# Tuning a nanobody against NADPH-dependent 7-cyano-7-deazaguanine reductase

The target is bacterial NADPH-dependent 7-cyano-7-deazaguanine reductase.

Target sequence: MVEAEGRRYPFASVEALTPEVLETFPFEYAGREALVEITTDEFTAVCPYSGLPDFGTLTVRYLPAGSCIELKSFKYYLTSFRNVGIYQEHAAPRILDDLVACCAPPWMEVVLDYRLRGGIHTVVTVSHGRR

Starting nanobody, numbered sequentially along the chain: QLQLVESGGGLVQAGGSMRLSCAASGSIEYYAMGWHRQAPGKQRELVAAILNGVIKYDDSVKGRFTISRDNTKNTVYLQMNSLKVEDTAVYYCARAENFNRKPEYWGQGTQVTVSS

A model of the two together, with the target as the first chain:
């Protein structure tokens, strides 16, 4: 007999996310347009329906308006998703909102490209501003 | 120590306009600058904030209030139009690192009183 009496991993709500850890540093080339692209294949969060982890490749592209995202703090911010229940469709918009609140870029795009789950492949793309 | 000094408050009739100013003793560029207000018996609440080209307003003031800034003068403004009695409060200028952080610096506040 299996002891899985409907057990699944506990997960936290989105209130456990830590956008306040995000830091910036100055972009010292005022007037210069720079496209910054940050990619990681280590993104993970919890599906609130199943309690099982989702895994994906996160890509952030943006134009700095005086401030750049500090990458160590960004890694800590992304790690705060590790035990948080959030639907695949909601993670990318939340990341976009938190990064825009951090550095207010003229344009930013966030893409979450999830690993297959149940034979289904989900890619979520959201953007802020105009390039 | 950054200092923020509000000015421009006072008494105004409902439907009127008023402009608040906040002079900072240091740079405001690349910080989230904001106006908060506290009515008697209520908690202090965000009214408006600006960071680079991004502006946020409380729903109760959208279309009536405008936040702006002059980085060369280290000054933030709040233009308040179509004032209502419920806008009566002490208005505070604040600086935060960004929109994800609580303000670290506050002014002493300026009273705005809207009479009917």
């Amino acid at each position: 007999m299996v002891e899985a009496e409907g057990r699944r991993y506990p997960f936290a709500s989105v209130e456990a996310l830590t956008p306040e850890v995000l830091e910036t540093f100055p972009f010292e080339y005022a007037g210069r347009e720079a496209l910054v692209e940050i990619t990681t294949d280590e993104f993970t969060a919890v599906c609130p329906y199943s309690g099982l982890p989702d895994f994906g490749t996160l890509t952030v592209r943006y134009l700095p308006a005086g401030s750049c995202i500090e990458l160590k703090s960004f890694k800590y911010y992304l790690t705060s998703f590790r035990n948080v229940g959030i639907y695949q469709e909601h993670a990318a918009p939340r990341i976009l909102d938190d990064l825009v609140a951090c550095c207010a870029p003229p344009w930013m795009e966030v893409v979450l490209d999830y690993r297959l789950r149940g034979g289904i492949h989900t890619v979520v793309t959201v953007s802020h501003g105009r390039r | 120590q950054l200092q923020l000094v509000e000015s421009g408050g006072g008494l105004v009739q409902a439907g009127g306009s008023m402009r608040l100013s906040c002079a900072a003793s240091g740079s405001i560029e690349y910080y989230a600058m904001g106006w908060h207000r506290q009515a008697p018996g209520k908690q202090r609440e965000l009214v408006a904030a600006i960071l680079n080209g991004v502006i946020k307003y409380d729903d109760s003031v959208k279309g009536r209030f405008t936040i702006s800034r002059d980085n060369t003068k280290n000054t933030v403004y709040l233009q308040m139009n179509s004032l209502k009695v419920e806008d009566t409060a002490v208005y505070y200028c604040a600086r935060a690192e960004n929109f994800n952080r609580k303000p670290e610096y506050w002014g002493q506040g300026t009273q705005v009183t809207v009479s009917s």

Every structure and every shift in binding below is a computed prediction, not a measurement.

## Round 1: N100D

With N100D, predicted binding deteriorates sharply versus the starting design, our first baseline. In the binder's CDR3 loop, N100 rests against target P19 and A101 and hydrogen bonds to the backbone of target D98. With aspartate there, no reliable binding pose emerges.

The two side chains have nearly the same shape, but asparagine can donate a hydrogen bond to a backbone carbonyl and charged aspartate cannot. That loss, or a negative charge beside the target's acidic D98, may be the problem. N100 stays.

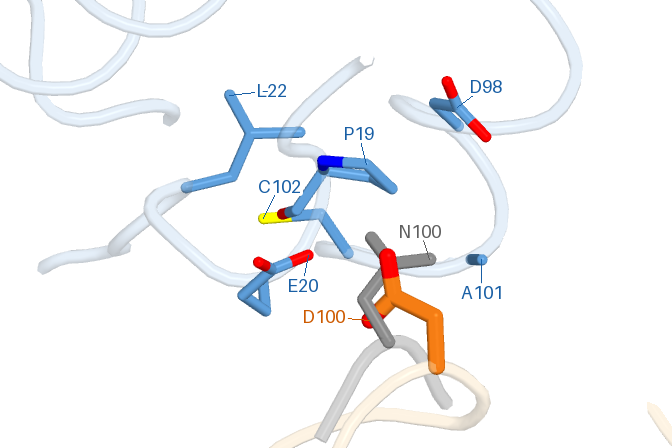
N100D laid onto the baseline pose, with the old side chain in gray, the new one in orange, and target residues including P19, D98 and A101 in blue. Here and below, any dashes link polar atoms that lie close in one sampled model; the description keeps to bonds found in a majority of the models.

## Round 2: Y30M and R101N

The binder with Y30M and R101N is predicted to be a much weaker hit than the baseline. Y30, in CDR1, lies against target G66, while R101, in CDR3, hydrogen bonds to the backbone of target E20 and L22. The variant cannot be placed with confidence and is dropped. Asparagine may be too short to reach those backbone groups, though either change could be responsible.

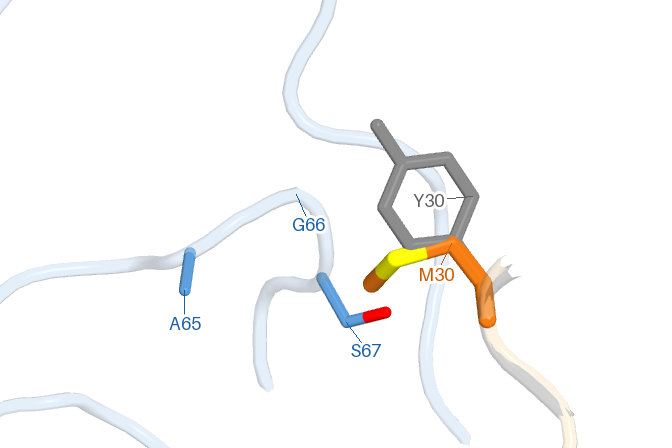
Y30M laid onto the baseline pose, beside target A65, G66 and S67.

## Round 3: Y30F and N98I

The Y30F and N98I variant's predicted affinity sinks far below the baseline. Y30F removes just a hydroxyl from the ring next to target G66. N98I puts a branched hydrocarbon where a polar CDR3 side chain meets target C102. No convincing complex forms, and neither change is kept. Isoleucine is the bigger chemical departure and so the likelier culprit, but this pair cannot settle it.

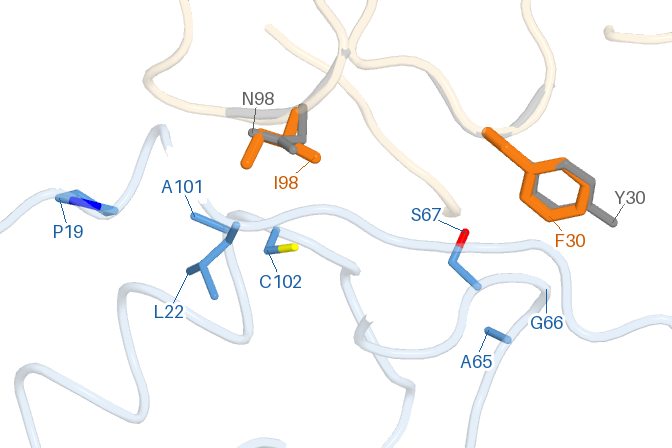
Y30F and N98I overlaid on the baseline pose, with target residues including G66, A101 and C102.

## Round 4: N100G and R101K

In the N100G and R101K mutant, modelled target binding is greatly diminished. Glycine deletes the side chain that touches target P19 and A101 and bonds to D98, and it may also loosen the loop. Lysine preserves a long, positive side chain for the target's E20 and L22 backbone. The pose becomes uncertain, plausibly because of the glycine, and the baseline stands.

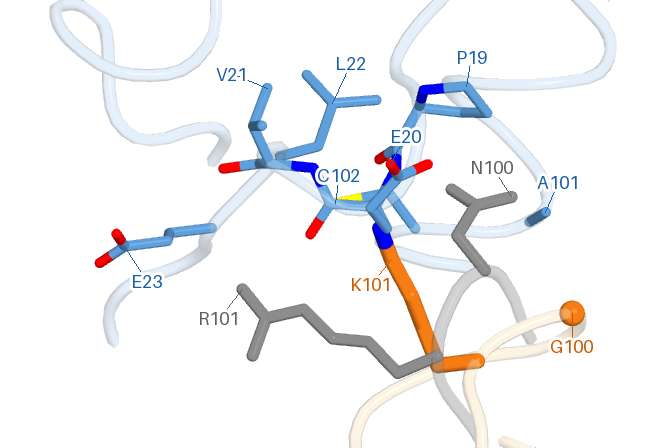
N100G and R101K placed on the baseline pose, near target P19, E20, L22 and A101.

## Round 5: N98W and N100R

With N98W and N100R, computed binding deteriorates badly. Two compact asparagines, one against target C102 and the other against target P19 and A101, become very large residues. The model finds no trustworthy pose, and both changes are discarded. CDR3 may sit too close to this target helix to accept the bulk.

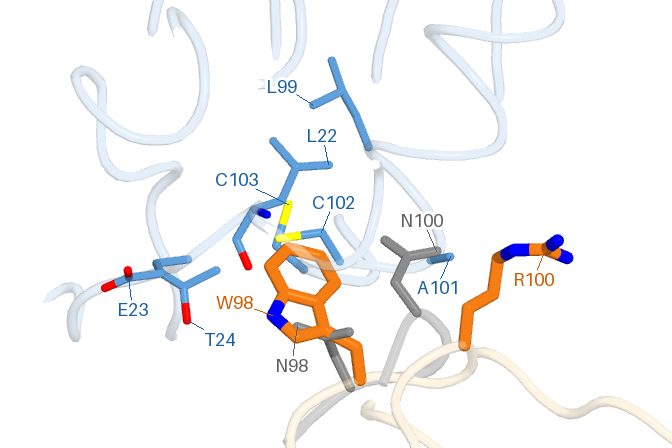
N98W and N100R overlaid on the baseline pose, with target residues including L22, A101 and C102.

## Round 6: Y30A and N100R

The binder carrying Y30A and N100R is expected to be a far weaker hit. Alanine removes the ring that meets target G66, and arginine replaces the short amide bonded to the backbone of target D98. Arginine can donate hydrogen bonds too, but its length probably puts the donor in a different place. No clear pose survives, the two effects cannot be separated, and the pair is set aside.

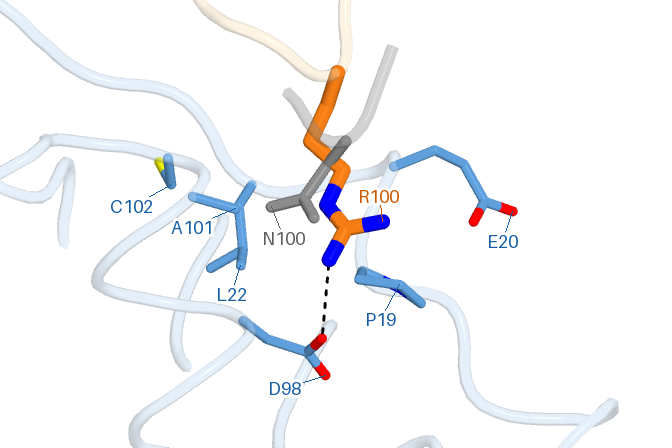
N100R with target residues including P19, D98 and A101.

## Round 7: F99L and R101S

The F99L and R101S variant's computed affinity falls far below the baseline. F99, in CDR3, leans on target A101 and shares a backbone-to-backbone hydrogen bond with it, which leucine could in principle also make. Serine, however, has neither arginine's charge nor its reach toward target E20 and L22. That may be why the variant has no dependable pose. The starting design remains the baseline.

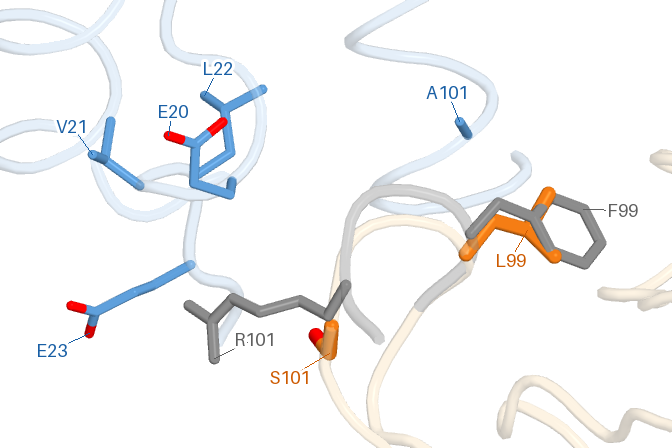
F99L and R101S with target E20, V21, L22, E23 and A101.

## Round 8: L51N

For the L51N mutant, predicted binding is severely diminished. L51, in CDR2, sits against target A104, in a loop just past the helix that CDR3 touches. Asparagine is similar in size but polar, and the model can no longer dock the binder confidently. This suggests that the spot needs a hydrophobic side chain, and leucine stays.

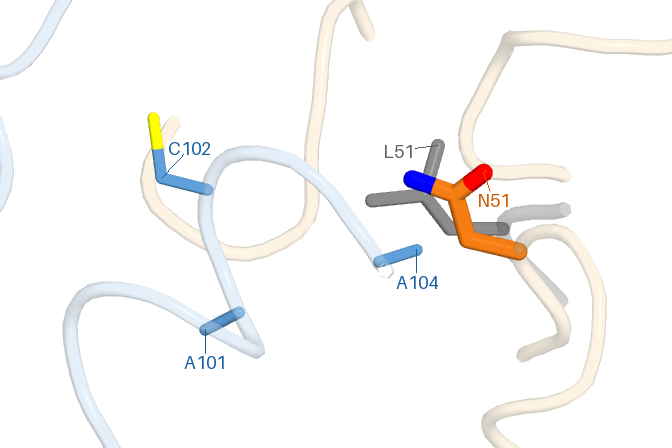
L51N beside target A101, C102 and A104.

## Round 9: G53D and R101K

With G53D and R101K, predicted binding improves over the baseline. K101 keeps arginine's hydrogen bonds to the backbone of target E20 and L22. Position 53, in CDR2, makes no lasting target contact before or after.

The new contacts appear elsewhere: binder N52 bonds to the backbone of target A65, binder V54 meets target V100, and binder N98 bonds to the backbone of target C102. The loops may be settling differently, though neither change can take sole credit. Lysine's fit here also points to glycine as the trouble in round 4. Both changes enter the baseline.

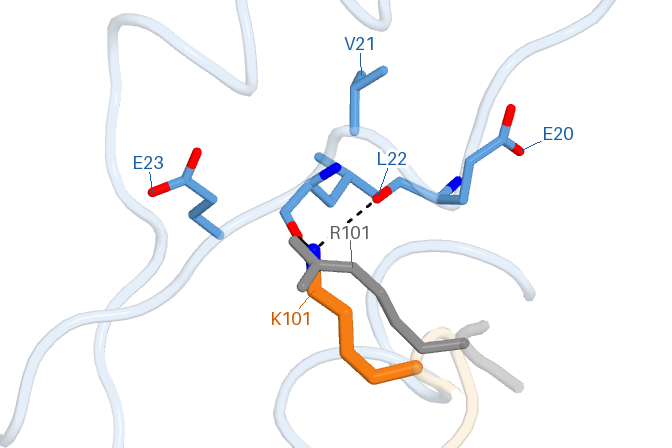
R101K beside target E20, V21, L22 and E23.

## Round 10: Y30T and E97K

The binder with Y30T and E97K is a stronger predicted hit than the baseline. Y30 by now touches target A65 and G66, whereas the smaller threonine touches only G66. Position 97, in CDR3, has no consistent target contact with either side chain. Two recent gains disappear: V54's contact with target V100 and N98's bond to target C102.

The contacts do not explain the improvement. A more positive CDR3 might suit the target's acidic E20, E23 and D98, but that is conjecture. Both changes carry forward.

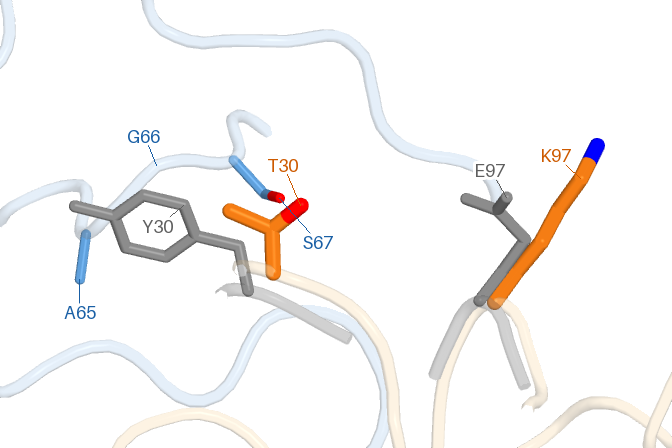
Y30T and E97K, shown with target A65, G66 and S67.

## Round 11: L51R

The L51R variant's modelled affinity sinks far below the baseline. A long, charged side chain replaces the leucine against target A104, leaving no credible pose. As with asparagine in round 8, the likely cost is putting a group that prefers water against a nonpolar surface. L51 is retained.

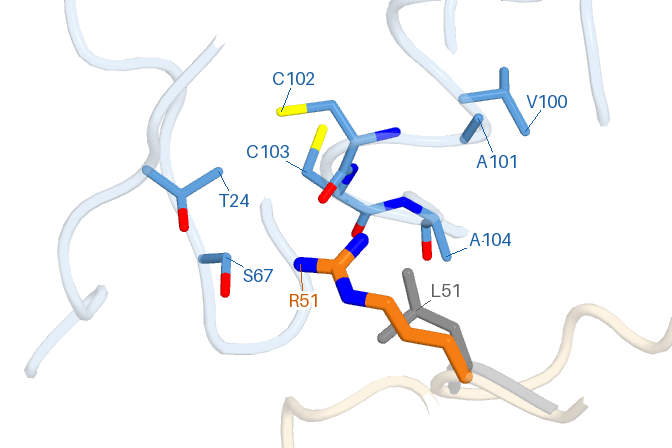
L51R laid onto the baseline pose, with target residues including V100, C103 and A104.

## Round 12: N98G

In the N98G mutant, computed binding is heavily diminished. Glycine removes the side chain resting on target C102, and the binder's placement becomes unreliable. Lost packing, a floppier CDR3 or both could account for this. Because the change comes alone, it shows that N98 matters in its own right, and the asparagine stays.

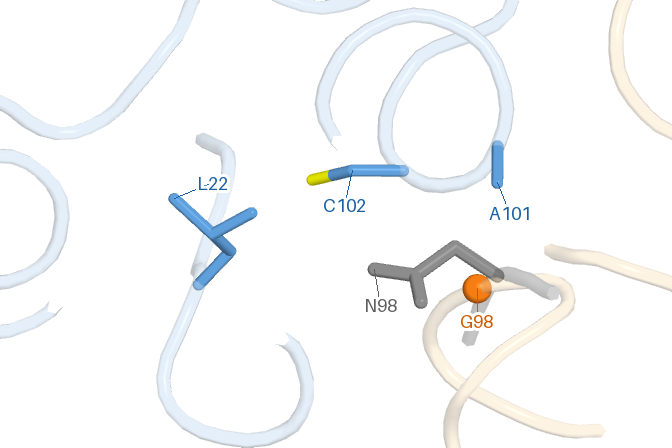
N98G near target L22, A101 and C102.

## Round 13: F99L

With F99L alone, predicted binding improves over the baseline. Leucine keeps both the packing against target A101 and the backbone hydrogen bond to it. Elsewhere, binder V54 regains target V100, while binder T30 leaves target G66 and binder N52 loses its bond to the backbone of target C103.

A smaller hydrophobic side chain may sit more comfortably on the alanine, although this mixed exchange of contacts gives no clear explanation. The result also casts suspicion on R101S in round 7, bearing in mind that the baseline has since changed. F99L is adopted.

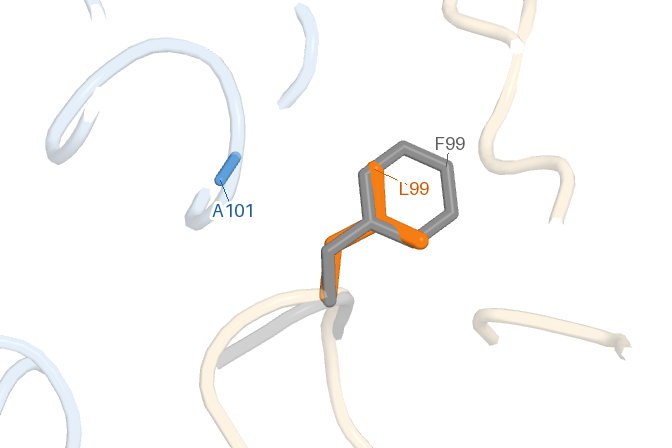
F99L against target A101.

## Round 14: N98G and N100D

The binder with N98G and N100D is modelled as a much weaker hit. It gives up both the side chain against target C102 and the amide that bonds to target D98, and no settled pose is found. Each change is damaging alone on an earlier baseline, and combining them offers no rescue. Both asparagines remain.

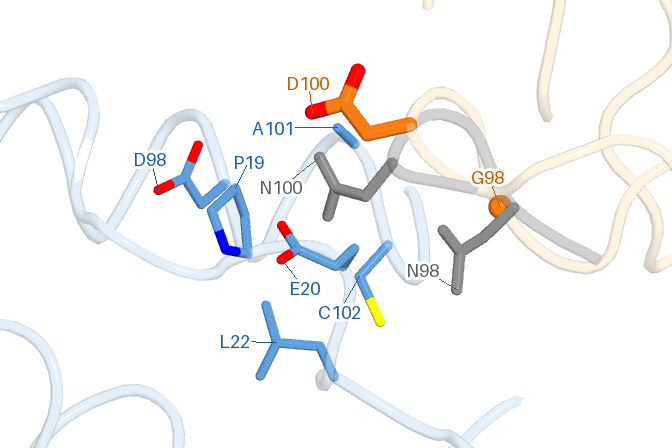
N98G and N100D with target residues including P19, D98, A101 and C102.

## Round 15: L51E and N100L

The L51E and N100L variant's expected affinity drops far below the baseline. Glutamate brings a charge to where L51 now touches target C103 and A104. Leucine at binder position 100 might still pack against target P19 and A101, but its side chain cannot hydrogen bond to D98. Either mismatch could explain the lack of a reliable pose, and neither change is kept.

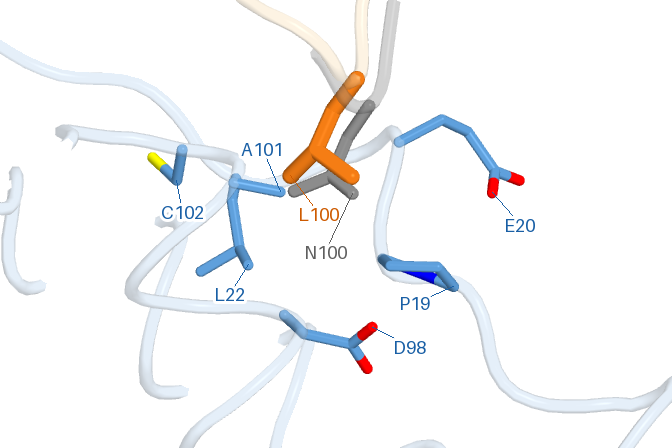
N100L among target residues including P19, D98 and A101.

## Round 16: K56V

In the K56V mutant, predicted binding is preserved at about the baseline level. K56, in CDR2, only grazes target A101, and valine makes no persistent contact. The position seems peripheral, with little to gain or lose from this swap. The baseline keeps its lysine.

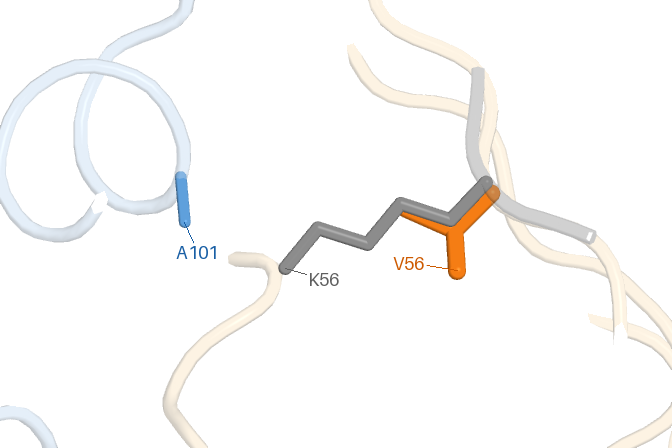
K56V with target A101.

## The best design

The best design comes from round 13 and carries Y30T, G53D, E97K, F99L and R101K. It is predicted to bind far better than the start, with a confidently modelled interface.

Final sequence: QLQLVESGGGLVQAGGSMRLSCAASGSIETYAMGWHRQAPGKQRELVAAILNDVIKYDDSVKGRFTISRDNTKNTVYLQMNSLKVEDTAVYYCARAKNLNKKPEYWGQGTQVTVSS

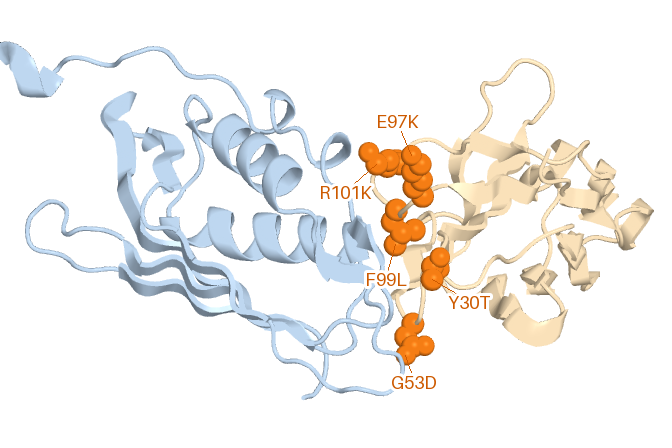
The whole final complex, with the target in pale blue, the binder in pale orange, and side chains that differ from the start as orange spheres.

## What this target wants

The predictions favor a binder whose CDR3 grips the end of the target helix around A101 and C102, along with the nearby P19 and E20. Binder positions 98 and 100 do best as asparagine, the first packing on target C102 and the second bonding to the backbone of target D98. Leucine is preferred to phenylalanine at binder position 99. Position 101 appears to need a long, positive hydrogen bond donor, such as the lysine that reaches the backbone of target E20.

In CDR2, the predictions favor hydrophobic L51 against target C103 and A104. Binder N52 bonds to the backbone of target A104 in the final model, and binder V54 covers target V100 and A104, though neither position is tested. T30, D53 and K97 belong to the favored binder, but each arrives in a pair and none is a steady contact in the final interface.

The changes to avoid are polar or charged residues at binder position 51, glycine at 98 and aspartate at 100. Paired changes also warn against other replacements for those two asparagines, and against short side chains at 101.